# Reshaping a minibinder for a hemerythrin-like protein

The target was a hemerythrin-like domain-containing protein from unclassified Candidatus Riflebacteria, possibly just one domain of the full protein.

Target sequence: MKVVENNYVLALSKEHKLILETLGELDSILKLSASDEMISQLKNIIEPFLAKLIRHQEFEEEVIFKSALEAMPSERIISIVLRLQKDHGVFLTSIEAILSNILYLTESDNLRQSVKMGLSHILNLIKKHSIIEVKELFPLITSNSRCRQLIEQYAKRHTN

Starting binder, 84 residues long: MKIKKKSAEELEELLDELMKQAEEGKDENVDELKEIINDLKKALKDNDSESLEQAMERASKYKGNGKYKSKILILEAYVKHLMQ

The two are predicted to dock like this:
Amino acid sequence: MKVVENNYVLALSKEHKLILETLGELDSILKLSASDEMISQLKNIIEPFLAKLIRHQEFEEEVIFKSALEAMPSERIISIVLRLQKDHGVFLTSIEAILSNILYLTESDNLRQSVKMGLSHILNLIKKHSIIEVKELFPLITSNSRCRQLIEQYAKRHTN
Amino acid sequence: MKIKKKSAEELEELLDELMKQAEEGKDENVDELKEIINDLKKALKDNDSESLEQAMERASKYKGNGKYKSKILILEAYVKHLMQ
Repeated sequence: MKVVENNYVLALSKEHKLILETLGELDSILKLSASDEMISQLKNIIEPFLAKLIRHQEFEEEVIFKSALEAMPSERIISIVLRLQKDHGVFLTSIEAILSNILYLTESDNLRQSVKMGLSHILNLIKKHSIIEVKELFPLITSNSRCRQLIEQYAKRHTN
Repeated sequence: MKIKKKSAEELEELLDELMKQAEEGKDENVDELKEIINDLKKALKDNDSESLEQAMERASKYKGNGKYKSKILILEAYVKHLMQ
């Protein structure tokens, strides 16, 4: 009997891990000497990554946050969800800014350093976001049978 | 119904974020969304629960671009919480 684990919660945790690995890969590429090949590698990673990040966040918002708010609309749940929703905006803005800066990396070391600092910052924010979800939101979701039921309903509409 | 200052501030921040998103958007029917947001902000400022409920009902029925849906759901939960 799979008592507390929810397949969608596990999938989200796995996706957070993959996101962090992608950001680490980008940071490693930025340590290389600037070249057209390096810029092409960064762009090829960031563009599909941004698309995946958007889909990841849409699932959380439309399935997980929606279910939590409907099943357990307490001040605490609402506050947690608002914080997580705000994080999603920050992640997208930060990644879009990084993508924009990558187009001009060959012009200066200052732009390269700015991209590295931005990646390091967003990696830390994503780690904190995942901790809030795992330690604060997911236990509440998995302990509430109505919330689990809603997650199953909304996830079926969301998947493909 | 008691309204905590922190909760009212968080709701106002969400409305401001939604308005910024709507102002940057070129989506069809976005003007309707902007009107709803302004009505929500006015109702909160005026402490007018009837206007707040009416504007939130319009927000819940908004059929425009789906990218605003999650913020609208959060607004609905906040308004229901504040009105209890």

The site spanned two helical stretches of the target, E58 to E70 and E75 to K86, joined by a loop carrying P73 and S74. It mixed hydrophobic residues such as F65, L69, I78 and L82 with charged ones such as E61, E62, K66 and R83.

Every structure and outcome here was computed, and none was measured in an assay. In each round, a script made replacements in the best design so far, called the reference. The first reference was the starting binder, which had no reliably predicted position on the target.

## Round 1: K4Y + E17D

With K4Y + E17D, the binder likely ranked alongside the reference in predicted binding. The pair put an aromatic ring in the binder's opening loop and shortened an acidic side chain in helix 1. Neither version docked convincingly, so there were no contacts to compare, and the starting binder stayed.

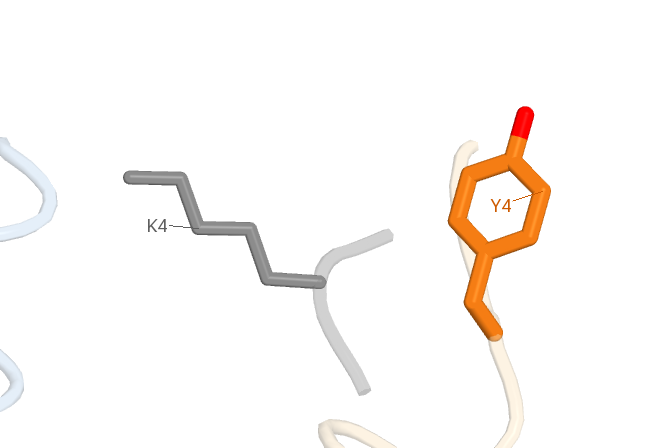
K4Y, with the old binder laid onto the new pose and no target residue near enough to draw; close-ups show old side chains in gray, new ones in orange and target residues in blue. These views use one predicted model apiece and draw its polar contacts as dashes; some don't hold up in repeat predictions, and the text doesn't count them.

## Round 2: H81Y

H81Y, in the binder's helix 4, was predicted to favor binding. A defined pose appeared, with Y81 resting against target S74, E75 and I78. Tyrosine offers a larger ring than histidine and a polar tip, which plausibly suited this meeting of polar and hydrophobic surface. This design became the reference.

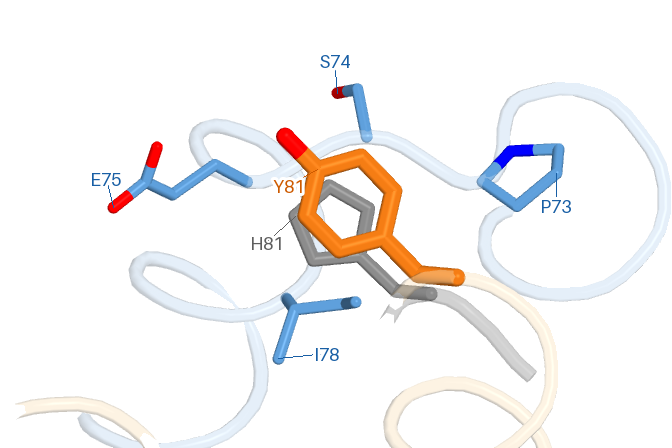
H81Y beside target P73, S74, E75 and I78.

## Round 3: A77W

The prediction for A77W: probably a much worse binder. The small A77 in helix 4 had sat against target L69, and with tryptophan there the binder no longer docked reliably. The bulky indole may have kept the helix from lying close to the target. Alanine stayed.

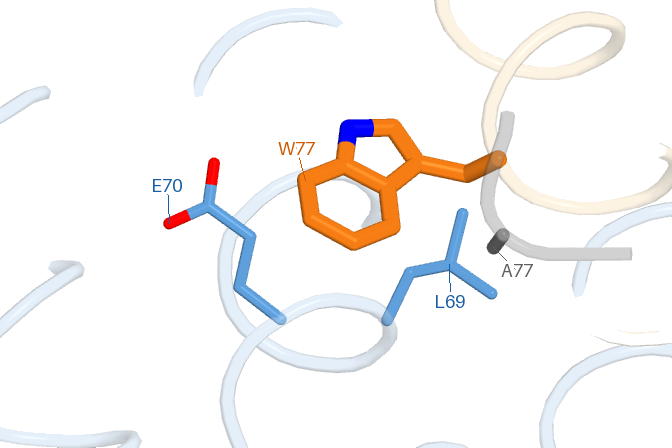
A77W near target L69 and E70.

## Round 4: L14F + G66Y + Y78I

With L14F + G66Y + Y78I, the binder likely ranked above the reference in predicted binding. In helix 1, F14 kept the leucine's contact with target L82 and added Q85. In a loop, Y66 reached target I54, where glycine had made no lasting contact. In helix 4, Y78 had touched only target I78, while the new isoleucine also met L69 and L82.

Elsewhere, binder E10 gained a hydrogen bond to target S79 and binder S70 settled against E62, although binder L73, I74 and Y81 lost touch with target K66, L82 and E75, respectively. Fuller hydrophobic packing was a plausible cause of the gain, but no single replacement could claim it. All three were carried forward.

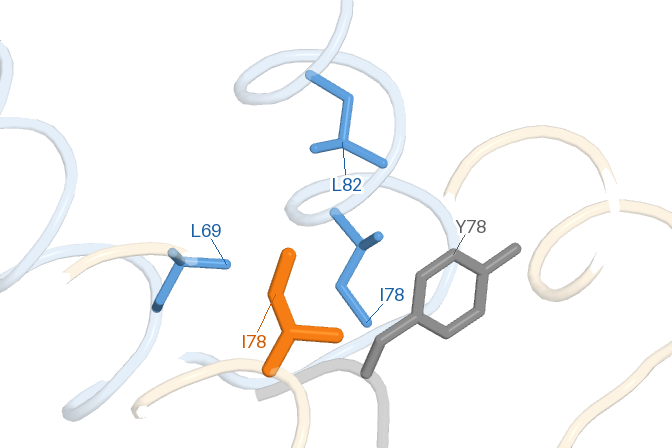
Y78I among target L69, I78 and L82.

## Round 5: A77L

A77L was predicted to have a neutral influence on binding. Leucine kept the contact with target L69 and extended to K66 and E70. Binder K71 gained a salt bridge to target E61 and a hydrogen bond to Q85, while binder I74 lost E61. The position evidently had room for more than alanine, but the added contacts brought no clear benefit, and the reference held.

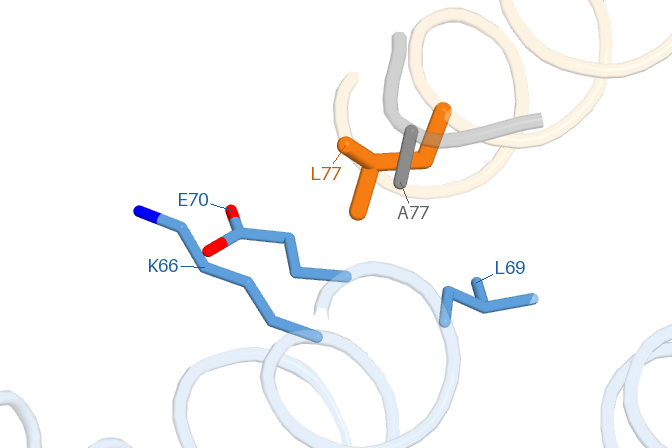
A77L beside target K66, L69 and E70.

## Round 6: I74R

The call on I74R: probably a far weaker binder, as modelled. In helix 4, I74 had nestled against target E61, F65, V81 and Q85. With arginine, no dependable pose remained. Although E61 offered an opposite charge, forcing a long, charged side chain against F65 and V81 was presumably too costly. Isoleucine stayed.

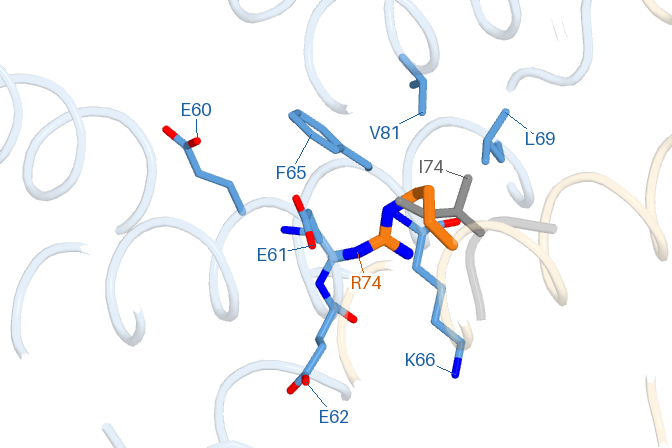
I74R with surrounding target residues, including E61, F65, L69 and V81.

## Round 7: K6E + L73I

With K6E + L73I, the binder likely ranked above the reference in predicted binding. In helix 4, I73 kept the leucine's contact with target E62 and added K66, presumably against the hydrocarbon stems of those charged side chains. Position 6, in helix 1, had no consistent target contact before or after, though reversing its charge could have acted indirectly. The two effects could not be separated, and both replacements entered the reference.

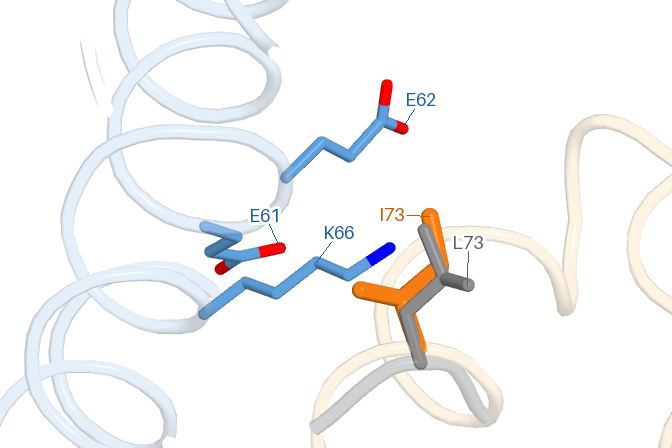
L73I beside target E61, E62 and K66.

## Round 8: I78L

I78L, within the binding region, was predicted to strongly disfavor binding. Binder I78 had touched target L69, I78 and L82, whereas leucine reached only I78. Binder K4 also lost its backbone hydrogen bond to target E75, and E10 lost its hold on S79. Isoleucine branches closer to the backbone than leucine, and that shape seemed to fit this patch better. It was retained.

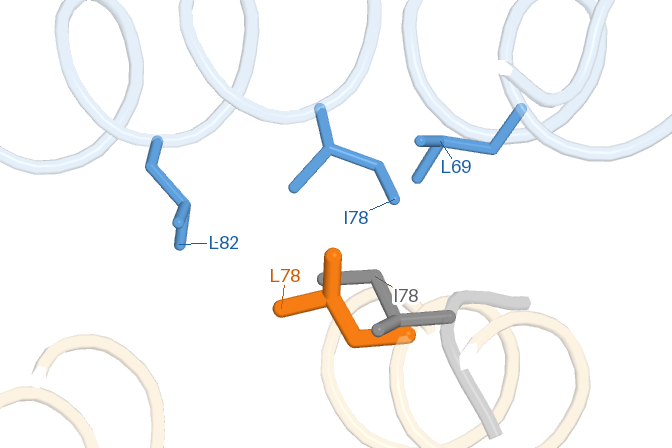
I78L among target L69, I78 and L82.

## Round 9: E10M

The prediction for E10M: probably a better binder. In helix 1, E10 had packed against target S79 and hydrogen-bonded to it. Methionine gave up that bond but lay across S79, L82 and R83. A flexible, nonpolar chain covering more of the hydrophobic patch was apparently worth more than the polar link. M10 was carried forward.

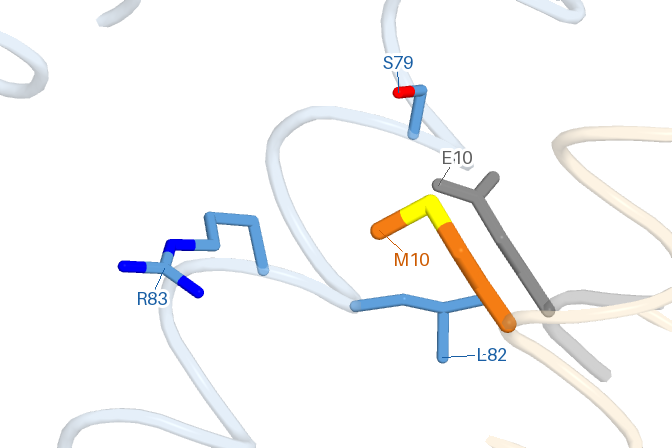
E10M beside target S79, L82 and R83.

## Round 10: F14Y + I74L + A77V

With F14Y + I74L + A77V, the binder likely ranked below the reference in predicted binding. Y14 kept target L82 and Q85 and added a hydrogen bond to Q85. L74 added F65, K66 and L69 to the isoleucine's E61 and Q85, while V77 stayed on L69.

The pose shifted, however. Binder K69 lost its salt bridge to target E62, and binder K4 traded its backbone hydrogen bond to E75 for a salt bridge. That movement may have outweighed the new contacts, though the responsible replacement was unclear. None was kept.

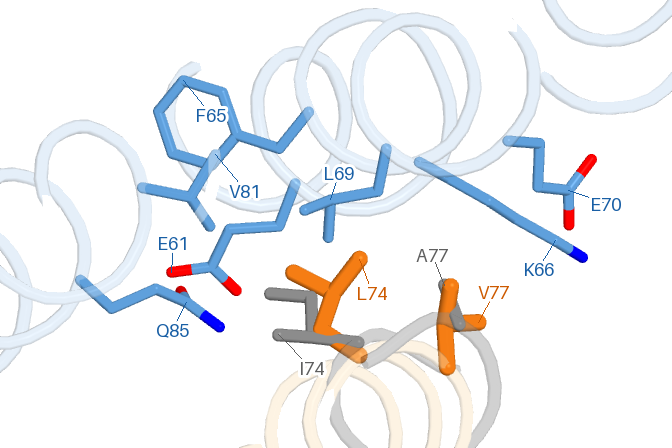
I74L + A77V with nearby target residues, including E61, F65, L69 and Q85.

## Round 11: Y81F

Y81F was predicted to weaken binding sharply. Both rings lay against target P73, S74 and I78, so the contacts did not explain the drop. The only chemical difference was tyrosine's hydroxyl, which suggested that a polar tip mattered here, although no hydrogen bond from it was identified. Y81 stayed.

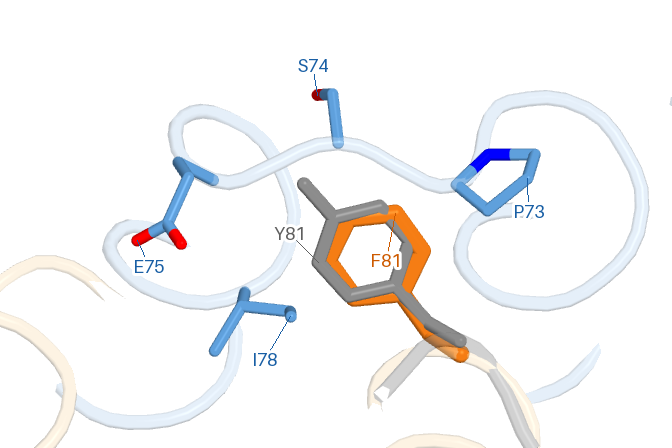
Y81F beside target P73, S74, E75 and I78.

## Round 12: K2P + A77P

The call on K2P + A77P: probably a worse binder, as modelled. In the opening loop, K2 had grazed target E75, and proline made no lasting contact. P77 touched E70 as well as L69. Binder K4 and S7 lost their hydrogen bonds to target E75, while binder E6 came close to that like charge. Proline could have strained helix 4, redirected the loop, or both. The reference was unchanged.

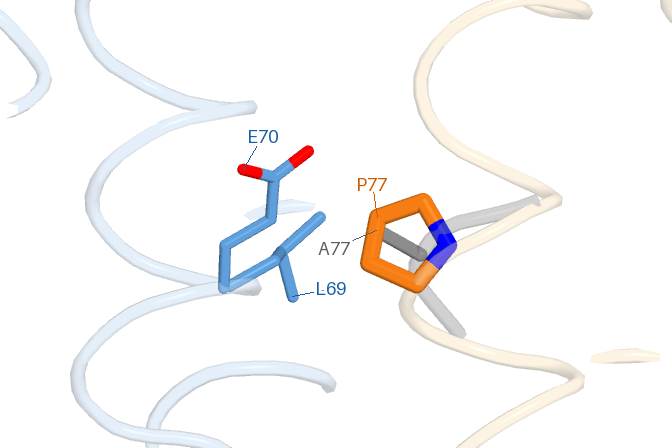
A77P near target L69 and E70.

## Round 13: K71H

With K71H, the binder likely ranked level with the reference in predicted binding. Lysine and histidine each only brushed target Q85, suggesting that this helix 4 position contributed little to the interface. K71 stayed.

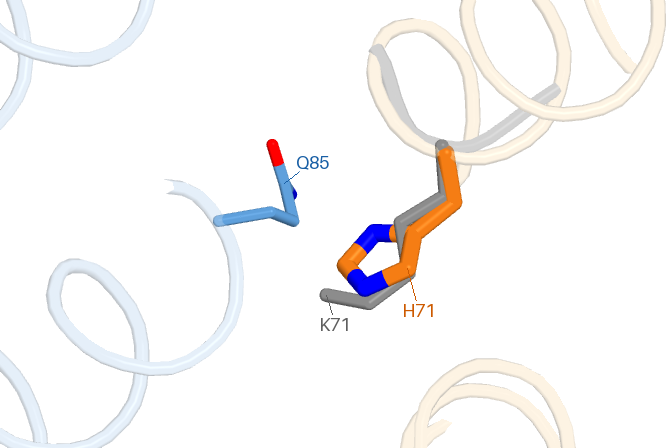
K71H near target Q85.

## Round 14: M10F + A77N + Y81H

M10F + A77N + Y81H was predicted to disfavor binding heavily. F10 kept target S79 and L82 but lost R83. N77 placed a polar amide against hydrophobic L69. H81 kept P73 and I78 but lost S74. Undoing the gain of round 2 made Y81H a natural suspect, though any of the three could have contributed. All were discarded.

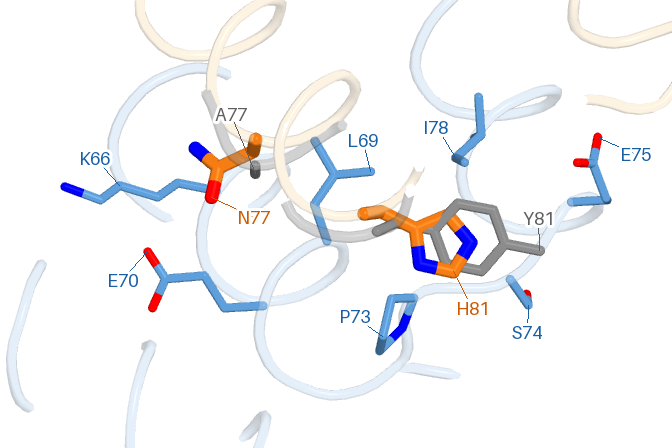
Y81H + A77N with nearby target residues, including L69, P73, S74 and I78.

## Round 15: F14I

The prediction for F14I: probably a much worse binder. Isoleucine touched target L82 and Q85 just as phenylalanine had, so the contact partners offered no explanation. A broad, flat ring may have covered that surface more closely than a short, branched chain. F14 remained.

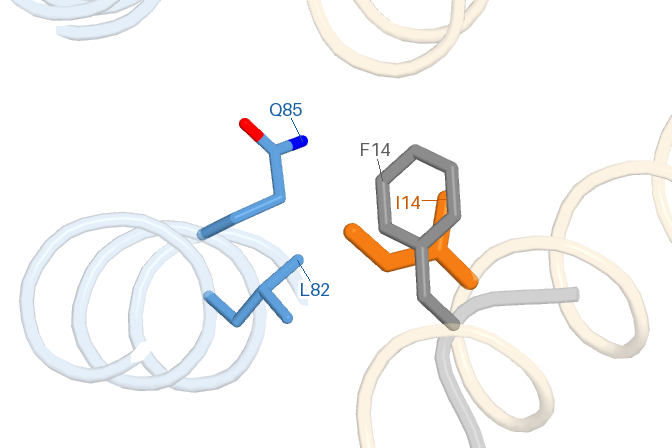
F14I beside target L82 and Q85.

## Round 16: K2L + L11I + A77I

With K2L + L11I + A77I, the binder likely ranked far below the reference in predicted binding. L2 lost the lysine's faint contact with target E75. In helix 1, I11 skimmed L82 as leucine had, while I77 in helix 4 added K66 to L69.

The pose moved. Binder M10 left target L82, and binder K4 exchanged its packing and backbone hydrogen bond with E75 for a salt bridge. New contacts, including binder I74 with target L69, apparently did not compensate. The reference held.

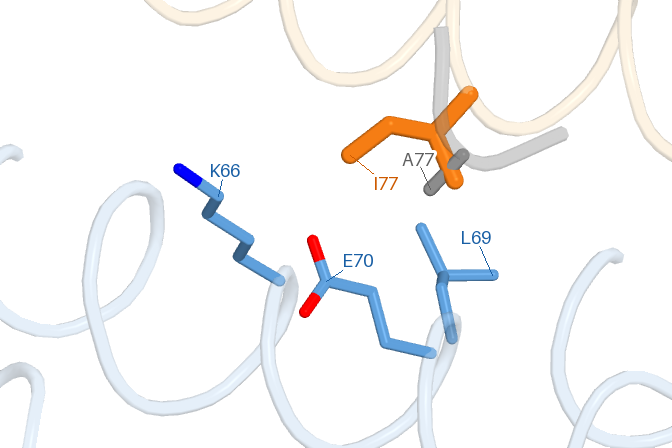
A77I beside target K66, L69 and E70.

## Round 17: L11I

L11I alone was predicted to favor binding. Leucine had only skimmed target L82, and isoleucine lightly touched both I78 and L82. Binder I3 also gained packing against target E75, and binder E13 against K86, so the replacement may have helped seat helix 1. The result pointed to K2L, A77I or the combination as the trouble in round 16. This design became the reference.

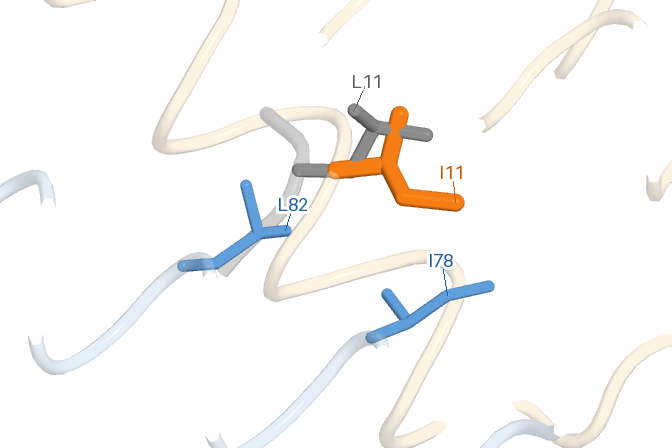
L11I near target I78 and L82.

## Round 18: E13D

The call on E13D: probably a neutral change in predicted binding. In helix 1, E13 had packed against target K86 and formed a salt bridge with it. The shorter aspartate lost both interactions, but binder E17 picked up a contact with K86, perhaps offsetting the loss. E13 stayed.

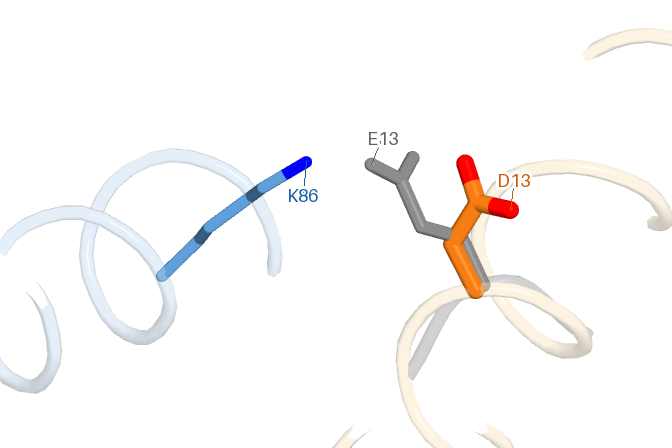
E13D near target K86.

## What this target wants from a binder

The best design came from round 17 and carried K6E + E10M + L11I + L14F + G66Y + L73I + Y78I + H81Y. It had a confidently modelled interface and ranked far above the start in predicted binding.

Final sequence: MKIKKESAEMIEEFLDELMKQAEEGKDENVDELKEIINDLKKALKDNDSESLEQAMERASKYKGNYKYKSKIIILEAIVKYLMQ

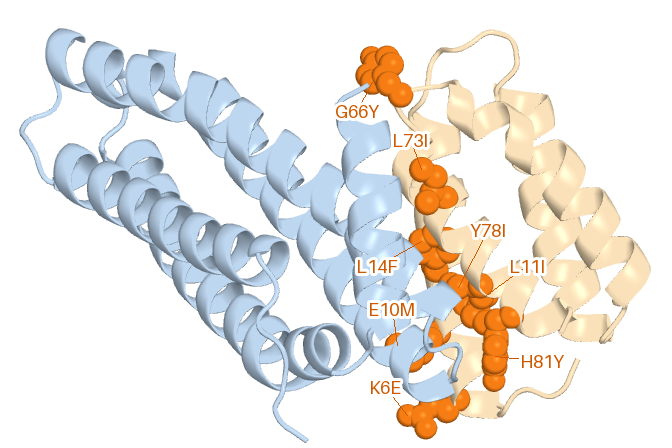
The final complex, with the target in pale blue, the binder in pale orange and side chains that differ from the start as orange spheres.

The predictions favored a closely fitted hydrophobic center, built from binder helices 1 and 4, over target L69, I78 and L82. In helix 4, they preferred isoleucine at 78, an uncharged, hydrophobic residue such as isoleucine at 74, and tyrosine at 81, next to the target's loop. Alanine sufficed at 77, where leucine was tolerated. In helix 1, they favored flexible methionine at 10, isoleucine at 11 and aromatic phenylalanine at 14.

Polar contacts framed that center. Binder K4, through its backbone, and S7 hydrogen-bonded to target E75. Binder S70 bonded to target E61 and E62, and K69 paired with E62, beside the packing of I73. The salt bridge from binder E13 to target K86 appeared dispensable.

The predictions argued against great bulk at binder position 77, arginine at 74 and losing the ring at 14. Even the conservative-looking I78L and Y81F fared far worse. Extra contacts were no guarantee of stronger predicted binding, particularly when the binder shifted and lost its backbone hydrogen bond to target E75.